Side-chain changes in a minibinder against an MPN domain protein

The target, an MPN domain-containing protein from Chloroflexota, has the sequence: MQALEQEHLRVMLLDRRNRVMEIVDLYRGSVSSSQIRVGEIFREAVRKNASAIIVAHNHPSGDPTPSPDDVAVTRAILQAGKLLDVDVLDHLVIGQGCWVSLKERGLGFS

The 75-residue binder starts as: MSLRELIRRALQAIIDLLFNGRPAAPGPETEEEAEEAIRRAKADDEDPYDDDYVFFIYLPNGGVLPMFRRRRRRQ

The binder's first helix lies against a largely hydrophobic surface that includes target Met12, Ile23, Ile54, Leu92, Ile94 and Trp99, while its first strand pairs with the target loop from Asn18 to Val20. All structures and binding outcomes here are computer predictions, not measurements. Each step changes binder residues in the parent sequence, the best design so far; the partners named for them belong to the target.

1. Lysine goes in place of helix residue Arg4, which forms a salt bridge with target Glu104. In the first strand, serine replaces Phe55, which contacts Asn18 and Leu89, and phenylalanine replaces Ile57, which contacts Leu14. The predicted outcome is a loss of affinity. Phe57 reaches more residues, but the salt bridge, most packing at 55 and a backbone bond to target Val20 disappear.

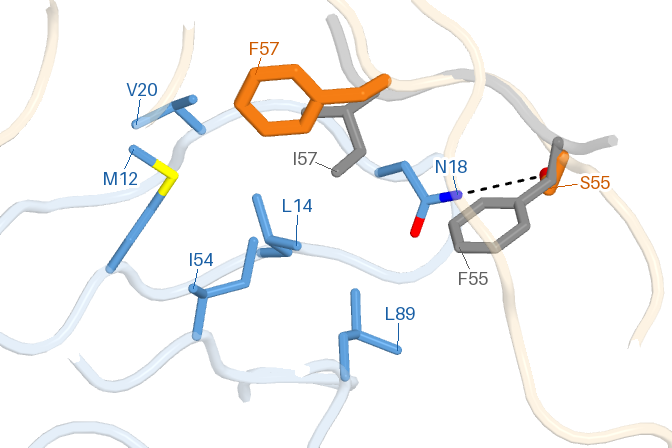
Phe57 and Ser55 near target Met12, Leu14, Asn18 and Leu89, with old side chains gray, new ones orange and the target blue. Each close-up shows one of several predicted models, with close polar atoms joined by dashes; some don't hold up in repeat predictions, and the text doesn't count them.

2. Tryptophan in place of Phe55 accompanies tyrosine in place of Arg69, the second strand's salt-bridge partner for target Asp87. Relative to the parent sequence, the pair is likely neutral for binding. Trp55 keeps only Asn18, while Tyr69 picks up Leu89, perhaps offsetting the lost charge pair.

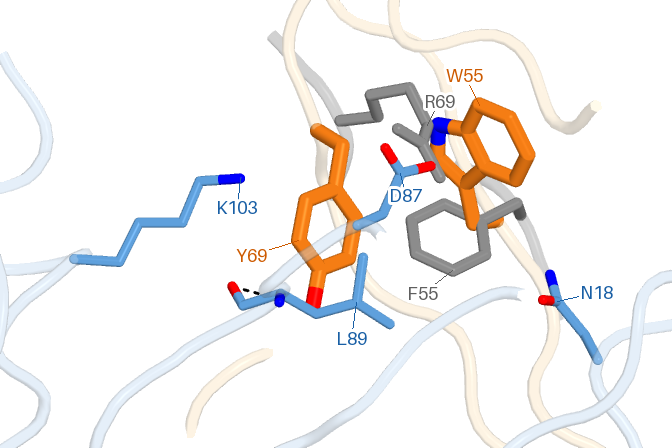
Trp55 and Tyr69 with target Asn18, Asp87 and Leu89.

3. Methionine goes in place of helix residue Leu18, which touches target Met12 and Ile23 and makes a backbone hydrogen bond to Arg10. When introduced, it has no appreciable predicted effect on binding. The flexible chain adds packing against Arg10, Val11 and Ala56, but extra contacts need not mean extra affinity.

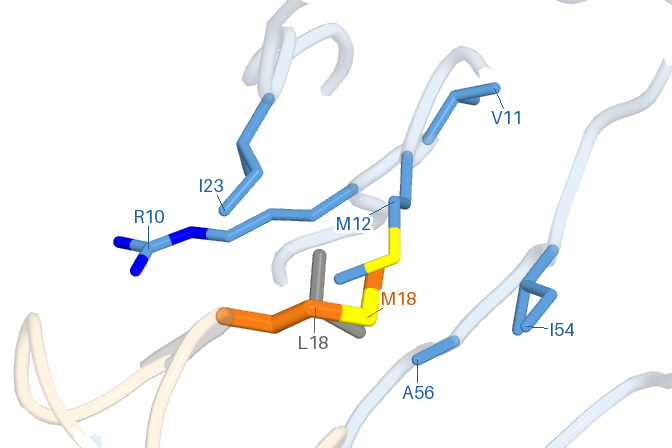
Met18 among target Arg10, Val11, Met12, Ile23 and Ala56.

4. Methionine in place of Leu18 returns, with glutamine in place of Glu29, a loop residue without steady target contact. As a result, predicted affinity is gained, and both changes enter the parent sequence. Binder Leu17 now reaches target Val20, but Gln29 stays off the interface. Since methionine alone is neutral, the glutamine or the combination seems responsible, for reasons the contacts leave unclear.

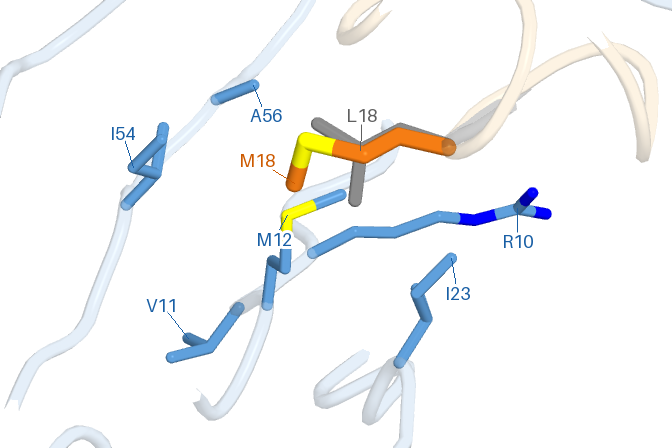
Met18 beside target Arg10, Val11, Met12 and Ala56.

5. Isoleucine goes in place of helix residue Gln12, which hydrogen-bonds to target Trp99, and serine in place of Ile57. The predicted outcome is a large loss of affinity, with no reliable placement of the binder. Removing a polar bond and shrinking a hydrophobic strand residue could each contribute.

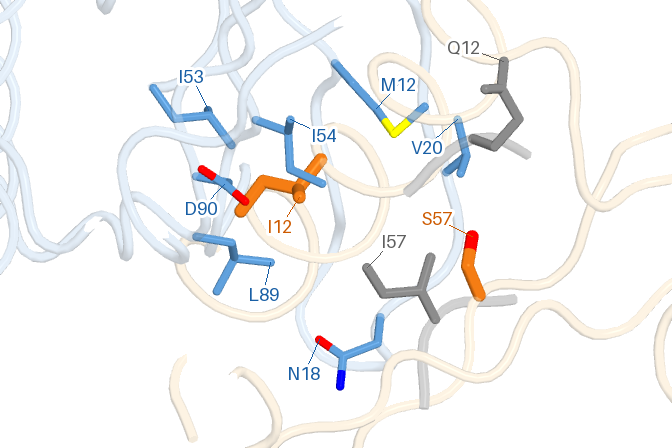
Ile12 and Ser57 overlaid on the earlier pose, with target Met12, Asn18, Val20 and Ile54.

6. Tyrosine in place of Ile57 comes with leucine in place of Tyr58, which pairs backbone to backbone with target Asn18 and Val20 and packs against Asn18 and Arg19. These changes are likely detrimental to binding. The binder shifts, Tyr57 meets Asn18, and Leu58 has no lasting contact, suggesting that the strand pairing helps hold the binder in position.

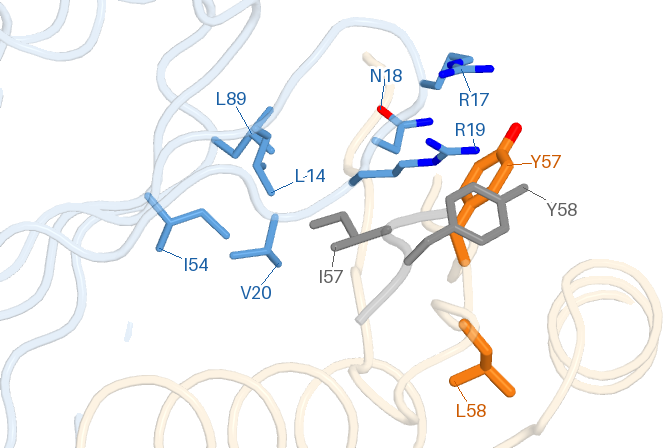
Tyr57 and Leu58 near target Asn18, Arg19 and Val20.

7. Phenylalanine goes in place of Met18, which lies against target Arg10, Val11, Met12 and Ala56, and tryptophan in place of Tyr58. When introduced together, they impair predicted binding. Trp58 preserves the pairing and Phe18 adds Ile23 and Ile54, but binder Leu11, Leu17 and Phe19 each lose a contact. The rigid ring may crowd its helix neighbors.

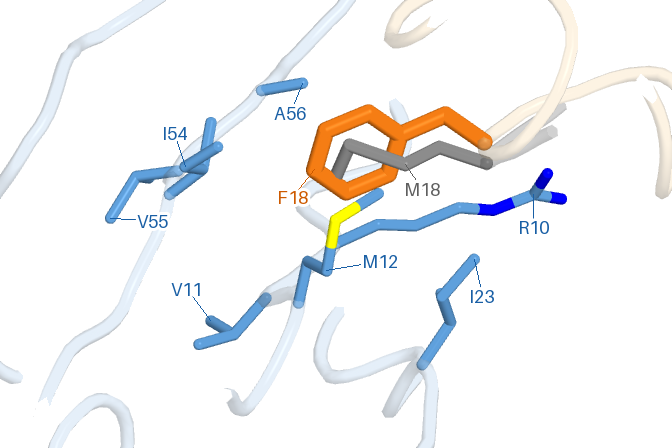
Phe18 against target Arg10, Met12, Ile23, Ile54 and Ala56.

8. Valine goes in place of Ile15, which contacts target Leu92, Ile94 and Trp99. Tyrosine replaces Phe19, which contacts Arg10, Ala56 and Ile94, and isoleucine replaces loop residue Pro60, which rests on Val20. As a result, much predicted affinity is lost, and the model finds no trustworthy binding position. Thinner packing, a hydroxyl in hydrophobic surroundings and a looser loop are all possible causes.

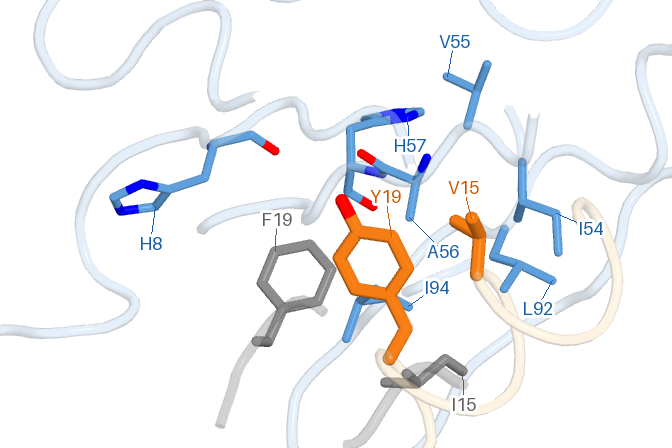
Tyr19 and Val15 overlaid on the earlier pose, near target Ala56, Leu92 and Ile94.

9. Aspartate goes in place of the pairing residue Tyr58, tyrosine in place of Leu59, which grazes target Val20, and tryptophan in place of Phe68, which makes a backbone hydrogen bond to Lys103. The predicted outcome is a loss of affinity. Tyr59 remains peripheral, while Asp58 and Trp68 merely pack against Arg19 and Lys103, respectively. The missing backbone bonds plausibly explain the decline.

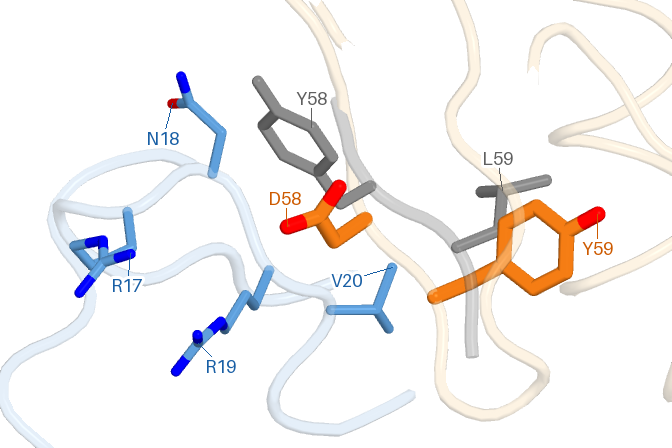
Asp58 and Tyr59 beside target Arg17, Asn18, Arg19 and Val20.

10. Alanine goes in place of Gly63, a second-strand residue with no persistent target contact. Relative to the parent sequence, it is likely beneficial for binding, and it is carried forward. Ala63 also stays clear of the target, and binder Leu17 loses Met12. The contacts do not explain the gain, though alanine may stiffen the backbone.

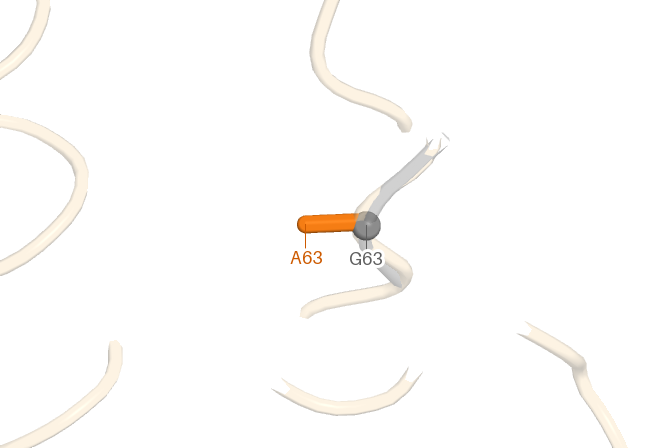
Ala63, with no target residue near enough to show.

11. Tyrosine goes in place of Ile57, now against target Asn18, methionine in place of Pro60, and tyrosine in place of Phe68. When introduced, they severely impair predicted binding. The binder moves, positions 57 and 60 disengage, and Tyr68 only brushes Leu89. Backbone bonds to target Asn18 and Lys103 vanish, again suggesting that the strands help anchor the complex.

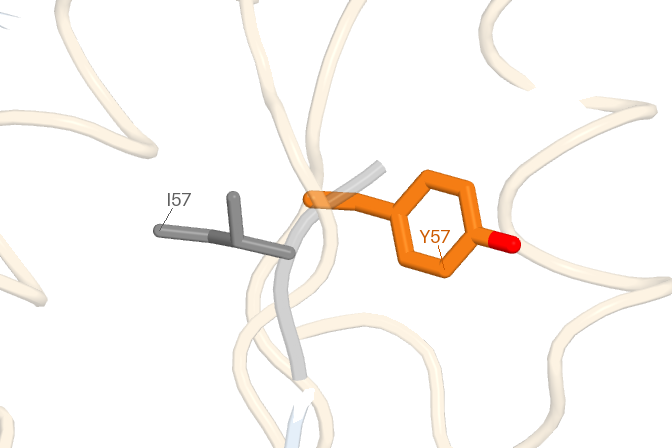
Tyr57, with the old binder overlaid on the new pose and no target residue near enough to show.

12. Alanine goes in place of helix residue Leu17, which packs against target Val20 and Ile23. As a result, predicted affinity falls sharply. Ala17 scarcely reaches Met12 and Ile23. This isolated change suggests that the patch needs a hydrophobic side chain long enough to cover it.

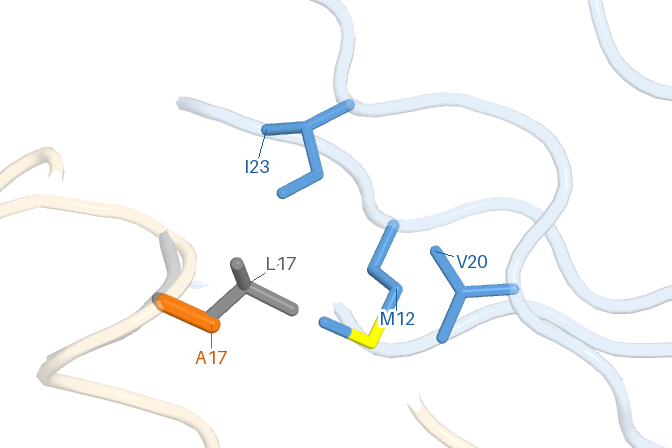
Ala17 facing target Met12, Val20 and Ile23.

13. Lysine in place of Arg4, the partner of target Glu104, now appears alone. The predicted outcome is essentially unchanged affinity. Lys4 hardly meets Glu104, so this salt bridge seems dispensable, perhaps because binder Arg8 also pairs with that glutamate. The loss in step 1 therefore more likely comes from the strand changes.

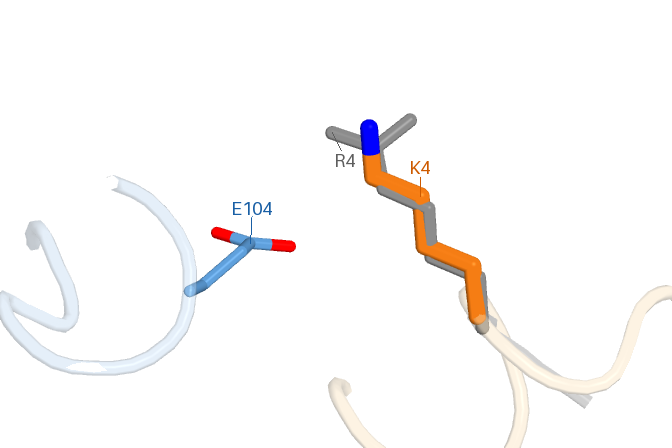
Lys4 near target Glu104.

14. Serine goes in place of loop residue Asp45 and tyrosine in place of strand residue Asp52, neither in steady contact with the target. Leucine replaces Phe68, whose backbone bonds to target Lys103. The set is likely beneficial for binding and joins the parent sequence. Leu68 keeps that bond, and the other two remain off the interface. Removing two negative charges may help, but no single change can be credited.

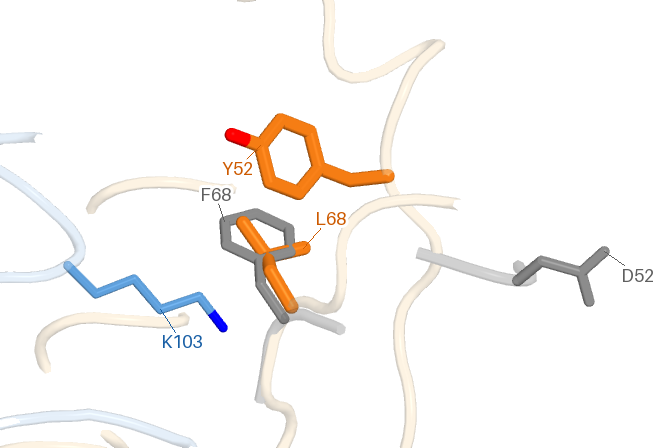
Leu68 and Tyr52 with target Lys103.

15. Tryptophan goes in place of Phe19, which lies against target Arg10, Ala56 and Ile94. Glutamate replaces Arg40, away from the interface in the second helix, and isoleucine replaces Phe55, which contacts Asn18 and Leu89. When introduced, they weaken predicted binding. Trp19 extends to His57 and Asn58, but Ile55 loses Asn18 and binder Leu17 trades Val20 for Met12, hinting at a disturbed fit.

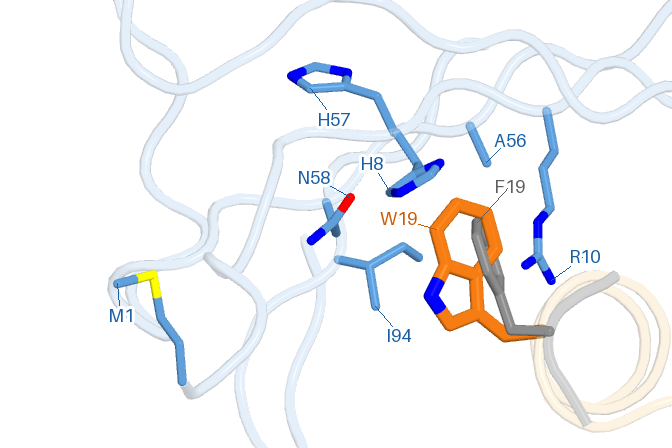
Trp19 among target Arg10, Ala56, His57, Asn58 and Ile94.

16. Tyrosine goes in place of helix residue Leu11, which touches target Leu92 and Trp99, and alanine in place of Ile57, which touches Asn18. As a result, predicted affinity drops steeply. Tyr11 gains a hydrogen bond to Asp90, but Ala57 barely reaches the target and binder Phe56 loses its backbone bond to Asn18. Weakened strand support may outweigh the new bond.

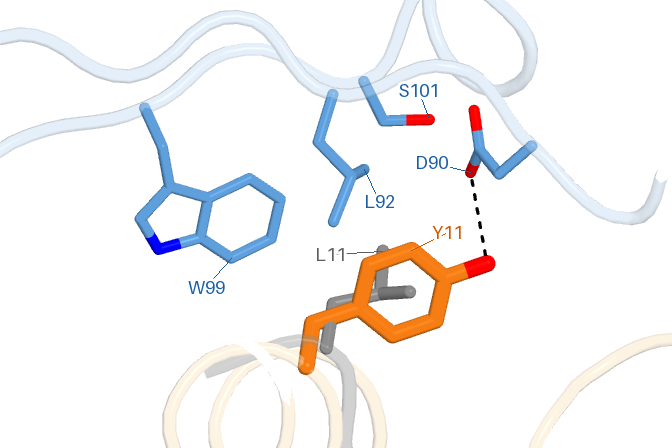
Tyr11 beside target Asp90, Leu92 and Trp99.

17. Tryptophan in place of Phe19 is paired with leucine in place of Phe56, whose backbone bonds to target Asn18. The predicted outcome is a loss of affinity. That bond survives and Trp19 spreads as far as His8, yet binder Leu17 again leaves Val20. The larger ring may nudge the helix.

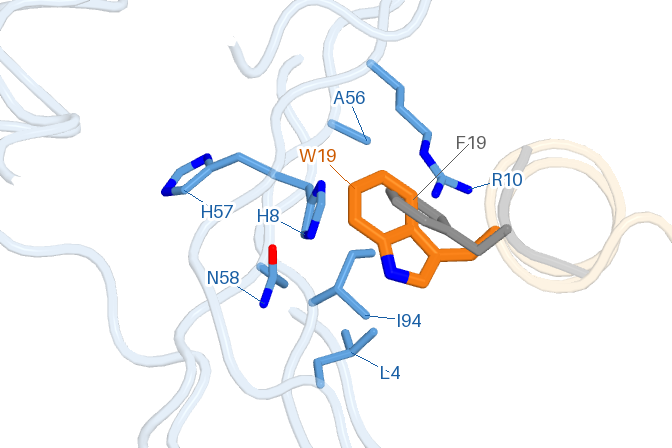
Trp19 near target His8, Arg10, His57, Asn58 and Ile94.

18. Tryptophan in place of Phe19 and isoleucine in place of Phe55 recur, with Arg40 retained. Relative to the parent sequence, they are likely detrimental to binding, so the loss in step 15 does not require Glu40. Ile55 keeps only Leu89, and binder Leu17 once more loses Val20. Trp19 is the common suspect, although it never appears alone.

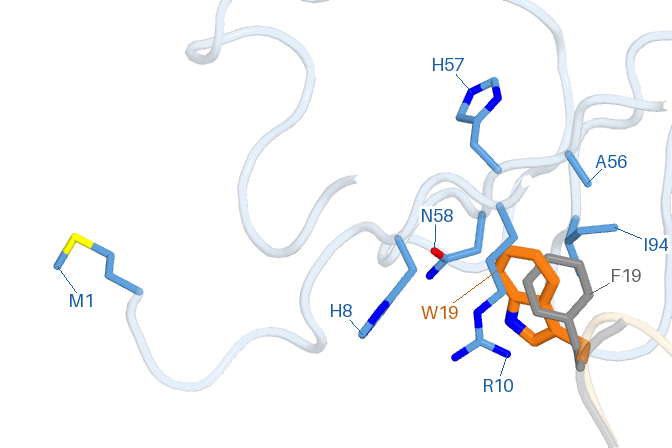
Trp19 with target His8, Arg10, Ala56, His57 and Ile94.

The best design comes from step 14. It carries Met18, Gln29, Ser45, Tyr52, Ala63 and Leu68, and is predicted to bind far better than the starting sequence, with a confidently modelled interface: MSLRELIRRALQAIIDLMFNGRPAAPGPQTEEEAEEAIRRAKADSEDPYDDYYVFFIYLPNGAVLPMLRRRRRRQ

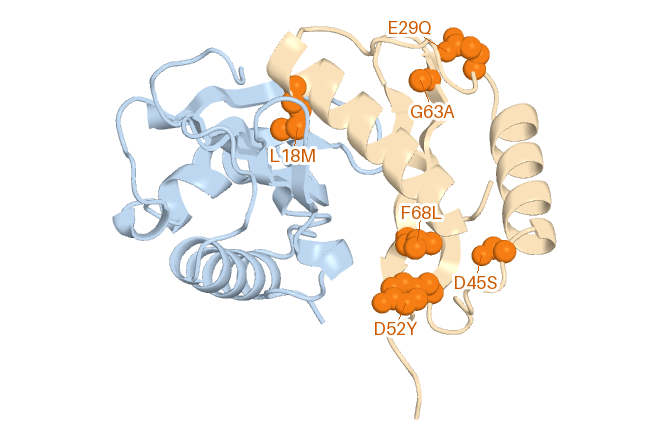
The final complex, with the target pale blue, the binder pale orange and side chains that differ from the start as orange spheres.

Against this target, the predictions favor a helix with a medium-sized hydrophobic face: binder Leu11, Ile14 and Ile15 over target Met12, Ile54, Leu92, Ile94 and Trp99, leucine or methionine at 18, and phenylalanine at 19. The clearest single requirement is hydrophobic bulk at binder position 17, facing target Val20 and Ile23. Binder Gln12 and Arg8 supply polar links to Trp99 and Glu104, whereas the salt bridges from positions 4 and 69 appear replaceable.

Along the strands, the predictions favor an aromatic residue at binder position 55, isoleucine at 57, tyrosine at 58 and proline at 60, with intact backbone bonds to target Asn18, Val20 and Lys103. They disfavor alanine at 17 and combinations that put larger rings at 11, 18 or 19, shrink or enlarge 57, or break the strand pairing. Every predicted gain includes a change outside the contact surface, so those positions also deserve attention.